# Side-chain replacements in an antibody against a Terrabacteria transcriptional regulator

The target is a transcriptional regulator from the Terrabacteria group.

Target sequence: MEQKKLSEMSEQELRHEIQQYKEKMRKAEMNGILNEYDVYQSKVIVAESYLVDRNKIEIGKIYKLNDGSNQYFKVERLKGIFAWGFRFNSNEPEEGLPIALLQL

Starting antibody Fv, with heavy (HC) and light (LC) chains each numbered sequentially: VH: QVQLVQSGAEVKKPGASVKVSCKASGYTLTNDEINWVRQATGQGLEWMGWIDFGSGDTGYAQKFQGRVTMTRNTSISTAYMELSSLRSEDTAVYYCARHNIDESSVGLDYWGQGTTVTVSS VL: QSVLTQPPSVSAAPGQKVTISCSGSSSNSGYLYASWYQQLPGTAPKLLIYDSVFRESGIPDRFSGSKSGTSATLGITGLQTGDEADYYCGTEIGSGIRRVVFGGGTKLTVL

In silico complex, binder last:
């Protein structure tokens, strides 16, 4: 019944939750359950973003993405744990990405 | 515990303006956005705009640009939405809804009870 | 234009499971983060799921969210007659000015 939001967790609690998500992600991968893998991967990325030091993110800077895409992302602004900006060499509109995806 | 309490129902004639209030209680609004969403009878949700409660910055849906003004009064934790040049198609229930940007990227976690605005000749 | 597409209706019997899809356009090749809302007749929407995969406080665990690519899915297990409602997905998109976009809504009937 207890549902503590990630934003309310201590660093120790967050790291424990991340470990639990990663274990479930690994089990889903082993069992070939791709939709569960994607859910827990998404949870890991969001939870890790709460551990990122936002002060190390510079507005206007371009960062490599940590998602294996080999793409770069120009940060225009921050909103909570999301960086809003544009993928480099893309015609796509502005998008918000969890800041854990930025390679600092 | 956050509550958003909206002003009462309004009946207006075409060409008039309406101003709906949305008062937050249970905590101090600081880094929250207040979003305004309307819904005509039997229709879906239509986003109108947001106001950053701390800075007063706004972003309006293009459809309402030039007719909508969103403001706030920080001392009484109240946001306002004013829609001018009313038409019959503006008849709807108008909701305010909170986005706590520190807790989620996408999620309006508290909604006002709604304010019915009826525009008729 | 980015549009969120939901089926107009779904139905299932009490005790069963239902899923409701929410599909974005492919104008963004990145990540769709969605929220899910329940609107009971005559009431304001209530947040169920935020950031695609997290359940809001106080929401029973039979409600769940998932995502894959530009799609998000709401799952409801152990259906109850009180779950009969309209369900909306929402997301944020932006080009200088962030906008909130809602899907067209899905009417859930519990038979």
């Amino acid at each position: 019944m207890e549902q503590k939001k990630l934003s309310e967790m201590s660093e120790q609690e967050l790291r424990h939750e991340i470990q639990q998500y990663k274990e479930k992600m690994r089990k889903a991968e082993m069992n070939g359950i791709l939709n569960e893998y994607d859910v827990y991967q998404s949870k890991v990325i969001v939870a890790e973003s709460y551990l990122v030091d936002r002060n190390k993110i510079e507005i206007g800077k371009i960062y490599k993405l940590n998602d294996g895409s080999n793409q770069y992302f120009k940060v225009e602004r921050l909103k909570g744990i999301f960086a809003w900006g544009f993928r480099f060499n893309s015609n796509e509109p502005e998008e918000g990405l969890p800041i854990a995806l930025l390679q600092l | 515990q956050v509550q958003l309490v909206q002003s009462g129902a309004e009946v207006k004639k075409p060409g008039a303006s309406v101003k709906v209030s949305c008062k937050a209680s249970g905590y101090t609004l600081t880094n929250d956005e207040i979003n305004w969403v309307r819904q005509a009878t039997g229709q879906g949700l239509e986003w109108m705009g947001w106001i950053d409660f701390g800075s007063g910055d706004t972003g309006y849906a293009q459809k309402f640009q030039g007719r909508v003004t969103m403001t706030r009064n920080t001392s009484i934790s109240t946001a306002y939405m004013e829609l001018s040049s009313l038409r019959s198609e503006d008849t709807a229930v108008y909701y305010c809804a909170r986005h706590n940007i520190d807790e989620s990227s996408v999620g309006l976690d508290y909604w006002g009870q709604g304010t019915t605005v009826t525009v008729s000749s | 234009q980015s549009v969120l597409t939901q089926p107009p209706s779904v139905s299932a019997a009490p005790g069963q499971k239902v899923t409701i899809s929410c599909s974005g356009s492919s104008s963004n090749s990145g990540y769709l983060y969605a929220s899910w809302y329940q609107q009971l007749p005559g009431t304001a929407p209530k947040l169920l799921i935020y950031d695609s995969v997290f359940r809001e406080s106080g929401i029973p665990d039979r409600f769940s969210g998932s995502k894959s690519g530009t799609s998000a899915t709401l799952g409801i297990t152990g259906l109850q007659t009180g779950d009969e409602a309209d369900y909306y997905c929402g997301t944020e998109i932006g080009s200088g000015i962030r906008r909130v976009v809602f899907g067209g809504g899905t009417k859930l009937t519990v038979l």

All structures here are generated by a model, and all effects on binding are predicted from them rather than measured.

Trial 1. Relative to the starting design, our first incumbent, HC Glu103Arg probably binds worse. In CDR-H3, the glutamate rests against target Lys5 and forms a salt bridge with it, although it also lies near target Glu8. Arginine keeps the backbone hydrogen bond to target Tyr50 and adds contact with target Ser7, but puts a positive charge beside the lysine. Trading attraction for repulsion is the likely cost.

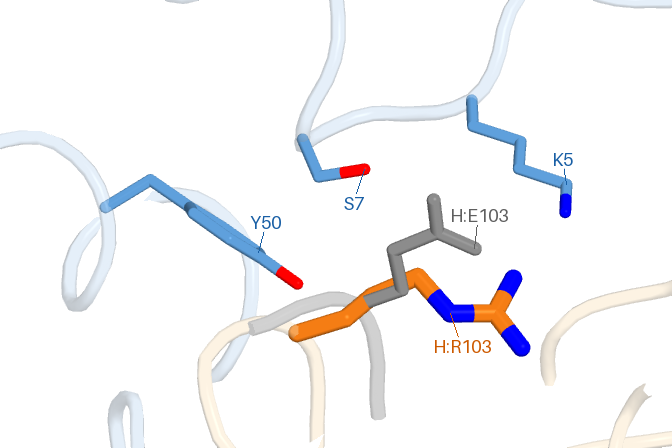
HC Glu103Arg with target Lys5, Ser7 and Tyr50, showing the old side chain in gray, the new one in orange and target residues in blue. These views use one predicted model apiece and draw its polar contacts as dashes; only those that persist from model to model count as bonds in the text.

Trial 2. If LC Ser27Lys is introduced, binding is expected to stay about the same. This CDR-L1 serine only grazes target Glu92 and Pro93, and lysine finds no lasting partner. A nearby acidic residue does not guarantee a salt bridge, and the incumbent stays.

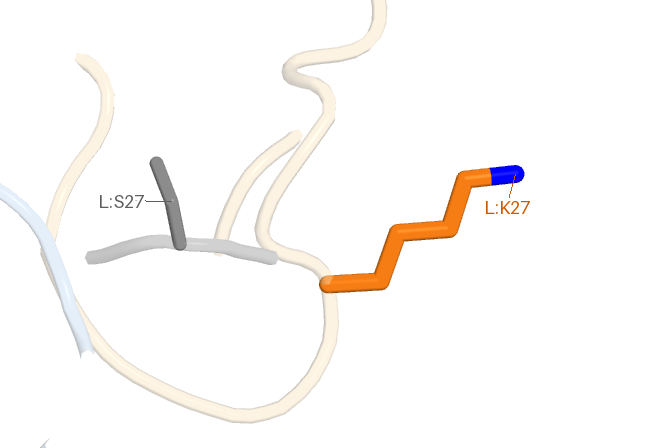
LC Ser27Lys, with the old binder overlaid on the new pose and no target residue close enough to draw.

Trial 3. LC Gly94Pro pushes predicted binding downward. The glycine, in CDR-L3, makes a backbone-to-backbone hydrogen bond with target Glu94. Proline leans against target Trp84 and Glu94, but that bond disappears, as do the HC His99 hydrogen bond to target Lys79 and the LC Arg98 contact with target Trp84. Proline lacks an amide hydrogen and restricts backbone shape, either of which could explain why it suits this loop less well.

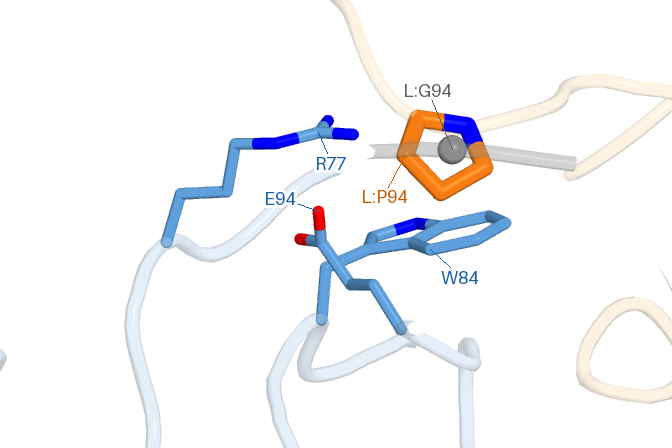
LC Gly94Pro with target Arg77, Trp84 and Glu94.

Trial 4. With LC Tyr50Asp, the complex is predicted to form about as readily as before. The framework tyrosine just brushes target Lys5, while aspartate makes no consistent contact. Elsewhere, HC Asp109 gains a salt bridge to that lysine and LC Ser57 a hydrogen bond to target Glu2. However, positively charged HC Arg98 also comes near the lysine, and some packing on target Lys79 and Trp84 is lost. These shifts may cancel, and the replacement is not kept.

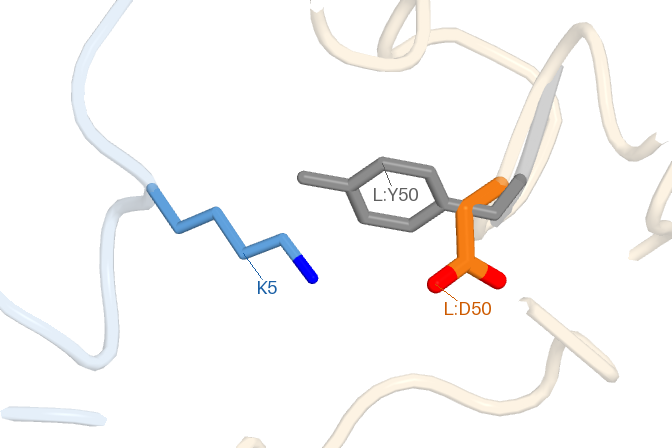
LC Tyr50Asp with target Lys5.

Trial 5. The HC Ser105Phe variant is built from the incumbent, and it is the stronger binder in the model. The small CDR-H3 serine contacts only target Phe82, whereas phenylalanine reaches across target Phe82, Trp84 and Gly96. A large nonpolar ring plausibly covers this aromatic patch better than a short polar side chain can. LC Arg98 also ceases to sit near the like charge of target Arg77. This variant becomes the incumbent.

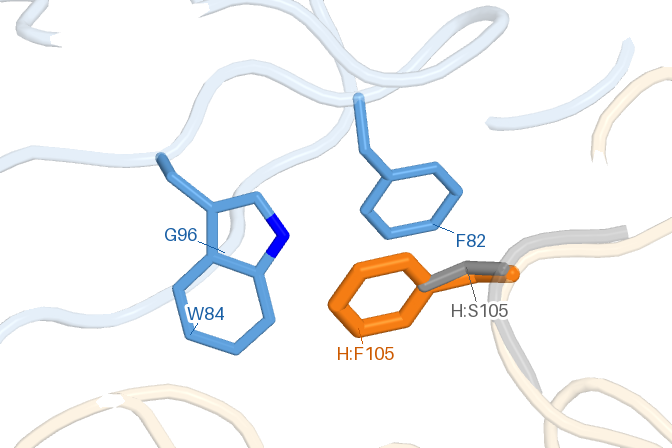
HC Ser105Phe with target Phe82, Trp84 and Gly96.

Trial 6. The binder with HC Glu103Leu is predicted to underperform the incumbent by a wide margin. Leucine still lies against target Lys5 but cannot form the salt bridge. Next door, the backbone hydrogen bond of HC Asp102 switches from target Tyr50 to Ser7, while HC Phe105 loses contact with target Gly96 and LC Arg98 with target Trp84. Since even a neutral replacement does harm, the acid itself seems to matter, perhaps partly by positioning the loop.

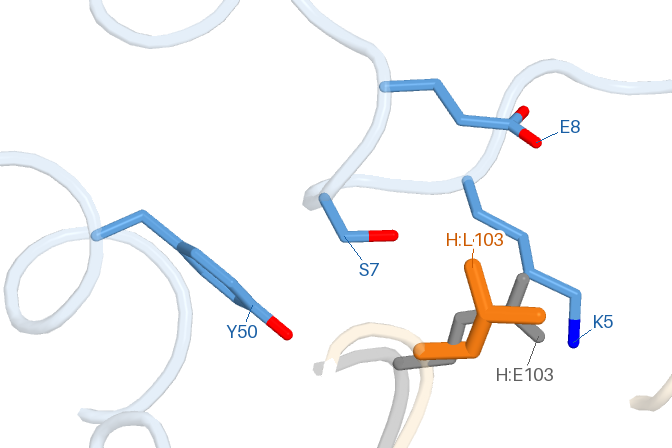
HC Glu103Leu with target Lys5, Ser7, Glu8 and Tyr50.

Trial 7. Relative to the incumbent, HC Phe105Tyr probably binds far worse. Both rings contact target Phe82, Trp84 and Gly96, so the contacts do not explain the drop. One possibility is that the added hydroxyl sheds water without finding a hydrogen-bond partner in return. Phenylalanine stays.

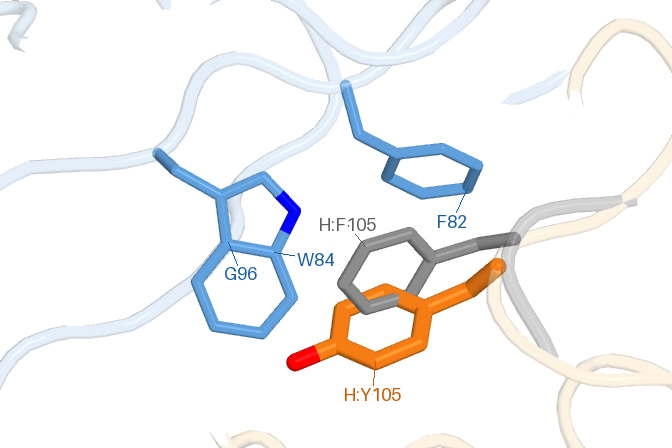
HC Phe105Tyr with target Phe82, Trp84 and Gly96.

Trial 8. If HC Asp109Asn is introduced, binding is expected to improve. The replacement removes a negative charge from CDR-H3 while preserving side-chain size. Both residues make only glancing contact with target Lys5, and the one change elsewhere is the loss of the salt bridge between HC Glu33 and target Lys79. Nothing in these contacts accounts for the gain. The new incumbent carries HC Ser105Phe + HC Asp109Asn.

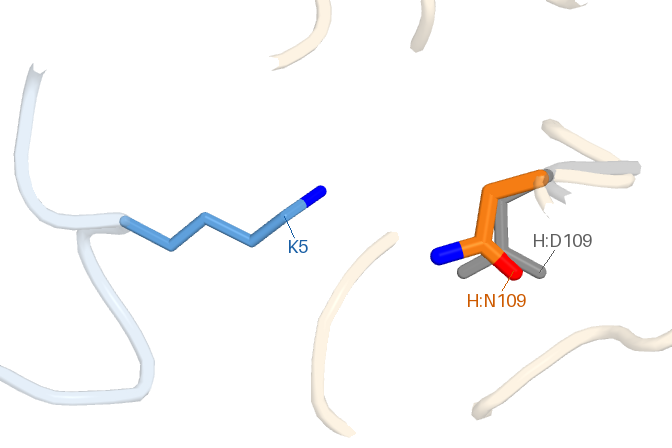
HC Asp109Asn with target Lys5.

Trial 9. Basically, LC Asn28Ser leaves predicted binding where it is. The CDR-L1 asparagine has a backbone hydrogen bond to target Glu92, a residue that serine hardly reaches. Meanwhile, LC Tyr31 gains packing against target Asp67 and a backbone hydrogen bond to target Glu95, and the HC Glu33 salt bridge returns. The gains may offset the loss, and the incumbent is unchanged.

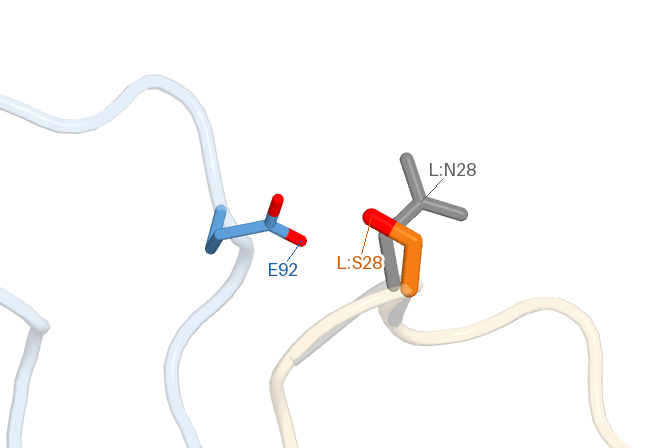
LC Asn28Ser with target Glu92.

Trial 10. With LC Gly30Asn, the modelled complex forms about as readily as the incumbent's. Glycine and asparagine alike only skim target Arg87 and Glu95, although LC Arg98 loses its packing against target Lys79 in the variant. This CDR-L1 position appears to have room for a side chain without rewarding this one, so glycine remains.

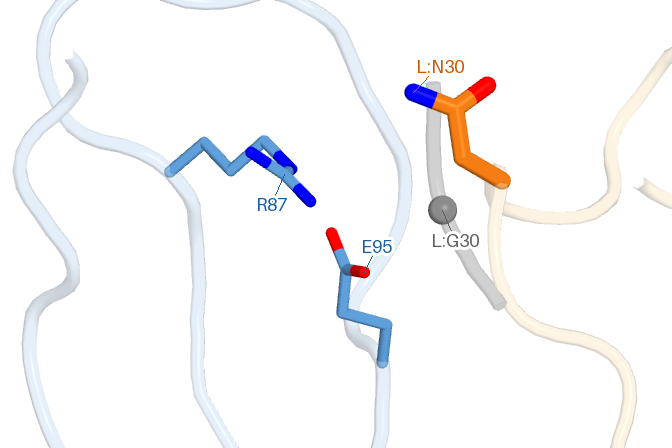
LC Gly30Asn with target Arg87 and Glu95.

Trial 11. Built from the incumbent, the HC Phe105Arg variant is predicted to be much the weaker binder. In the incumbent, phenylalanine also packs against target Lys79 and makes a backbone hydrogen bond to it. Arginine loses both interactions while still touching target Phe82, Trp84 and Gly96. The binder shifts on the target: HC Asp102 engages target Gly80, and HC Glu103 gives up target Lys5 and Tyr50 for Ser7. Taken with serine and tyrosine, this suggests that the patch prefers a wholly nonpolar partner.

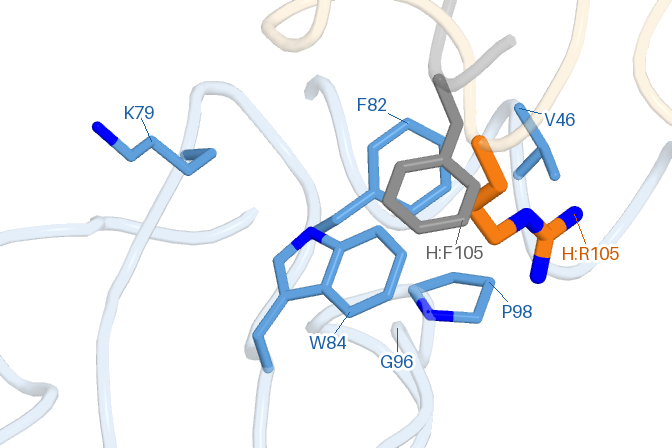
HC Phe105Arg with target Val46, Lys79, Phe82, Trp84, Gly96 and Pro98.

Trial 12. The binder with LC Tyr33Phe falls short of the incumbent in predicted binding. Either ring at this CDR-L1 position sits against target Phe82 and Pro98, and LC Tyr31 even gains contact with target Leu97. The hydroxyl seems to contribute something the contacts do not reveal. Tyrosine is thus preferred here and phenylalanine at HC 105, although both touch target Phe82.

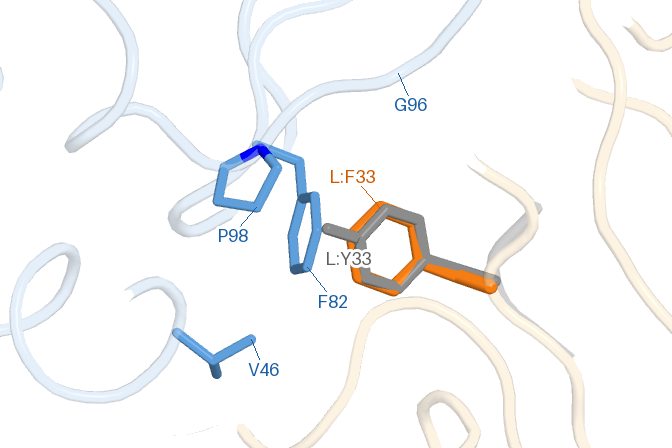
LC Tyr33Phe with target Val46, Phe82, Gly96 and Pro98.

Trial 13. Relative to the incumbent, LC Tyr50Gln probably binds far worse. Glutamine gives up the tyrosine's faint contact with target Lys5, while HC Glu33 regains its salt bridge to target Lys79. Aspartate loses the same faint contact in trial 4 without a penalty, albeit in an earlier incumbent, so the contacts leave this large drop unexplained.

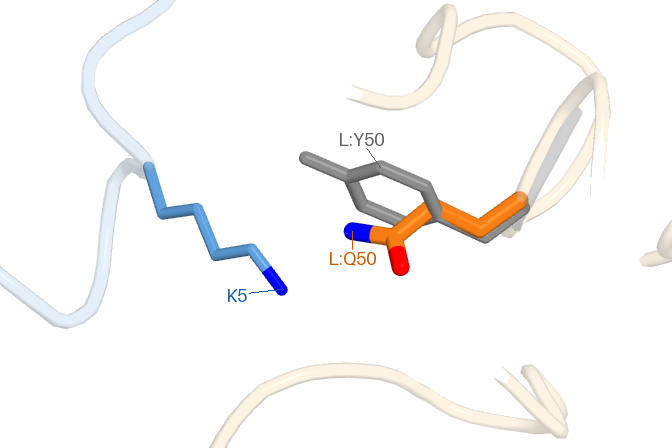
LC Tyr50Gln with target Lys5.

Trial 14. If HC Glu103Tyr is introduced, binding is expected to weaken. Tyrosine preserves the packing against target Lys5 and the backbone hydrogen bond to target Tyr50, and it removes the like-charge pairing with target Glu8. LC Tyr31 also picks up target Leu97. Glutamate is still favored, even though it shows no salt bridge in this incumbent. A looser attraction to the lysine would fit the results for arginine, leucine and tyrosine alike.

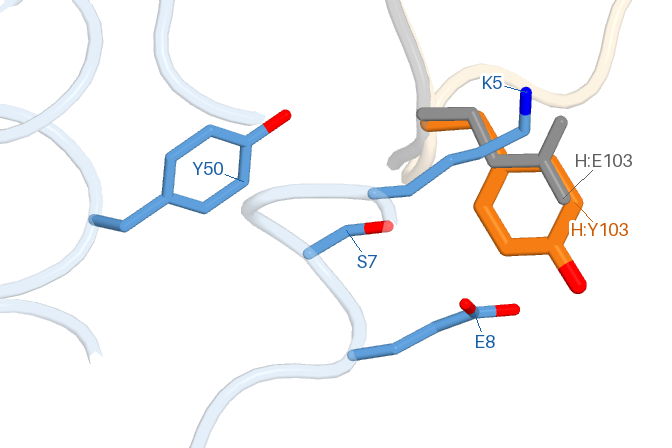
HC Glu103Tyr with target Lys5, Ser7, Glu8 and Tyr50.

Trial 15. LC Arg98Trp moves predicted binding essentially nowhere. The CDR-L3 arginine lies against target Lys79 and Trp84, with its charge close to those of target Arg77 and Lys79. Tryptophan contacts all three without that repulsion, and the HC Glu33 salt bridge reappears. The contacts look more favorable, yet no clear benefit follows, and the replacement is not carried forward.

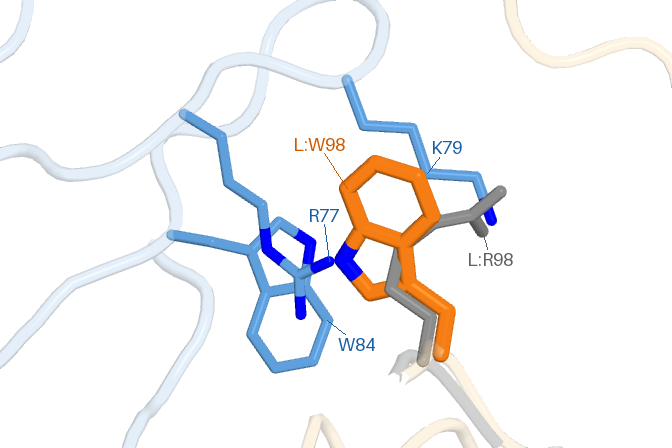
LC Arg98Trp with target Arg77, Lys79 and Trp84.

Trial 16. The binder with HC Ile101Val roughly matches the incumbent in computed binding. Both branched side chains rest against target Lys79 from CDR-H3, and LC Tyr31 gains contact with target Leu97 in the variant. The extra carbon of isoleucine appears dispensable, but removing it brings no advantage, so the incumbent stays.

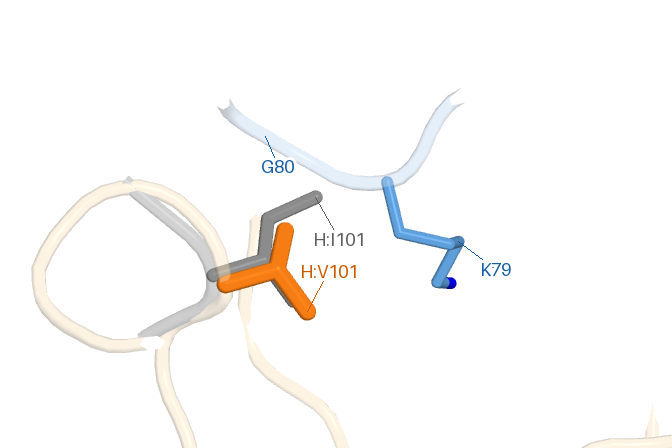
HC Ile101Val with target Lys79 and Gly80.

The best design in the series is HC Ser105Phe + HC Asp109Asn. It is predicted to bind far better than the start, and its interface is modelled with confidence.

Final sequence: VH: QVQLVQSGAEVKKPGASVKVSCKASGYTLTNDEINWVRQATGQGLEWMGWIDFGSGDTGYAQKFQGRVTMTRNTSISTAYMELSSLRSEDTAVYYCARHNIDESFVGLNYWGQGTTVTVSS VL: QSVLTQPPSVSAAPGQKVTISCSGSSSNSGYLYASWYQQLPGTAPKLLIYDSVFRESGIPDRFSGSKSGTSATLGITGLQTGDEADYYCGTEIGSGIRRVVFGGGTKLTVL

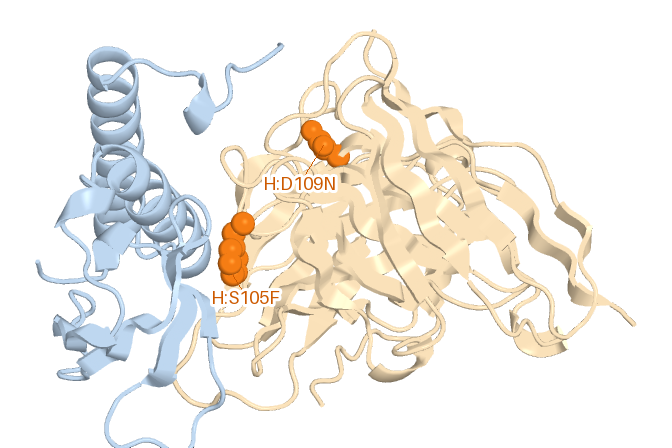
The whole final complex, with the target in pale blue, the binder in pale orange and side chains that differ from the start as orange spheres.

Against this target, the predictions favor a nonpolar ring at HC 105, covering target Phe82, Trp84 and Gly96, with phenylalanine ahead of serine, tyrosine and arginine. They favor an acidic glutamate at HC 103 near target Lys5, and glycine over proline at LC 94. They also prefer asparagine to aspartate at HC 109 and tyrosine to phenylalanine at LC 33, for reasons the contacts do not show.

The rest of the modelled interface includes LC Val53 and Phe54 against the target helix around Lys43, LC Tyr31 at target Asp67 and Leu101, and salt bridges from LC Glu56 to target Lys5 and from LC Glu92 to target Lys79. No trial varies these positions, so their individual worth is untested. The replacements tried at LC 27, 28, 30 and 98 and at HC 101 make little predicted difference. Above all, the predictions favor avoiding polar or charged groups at HC 105, loss of the acid at HC 103, and glutamine at LC 50.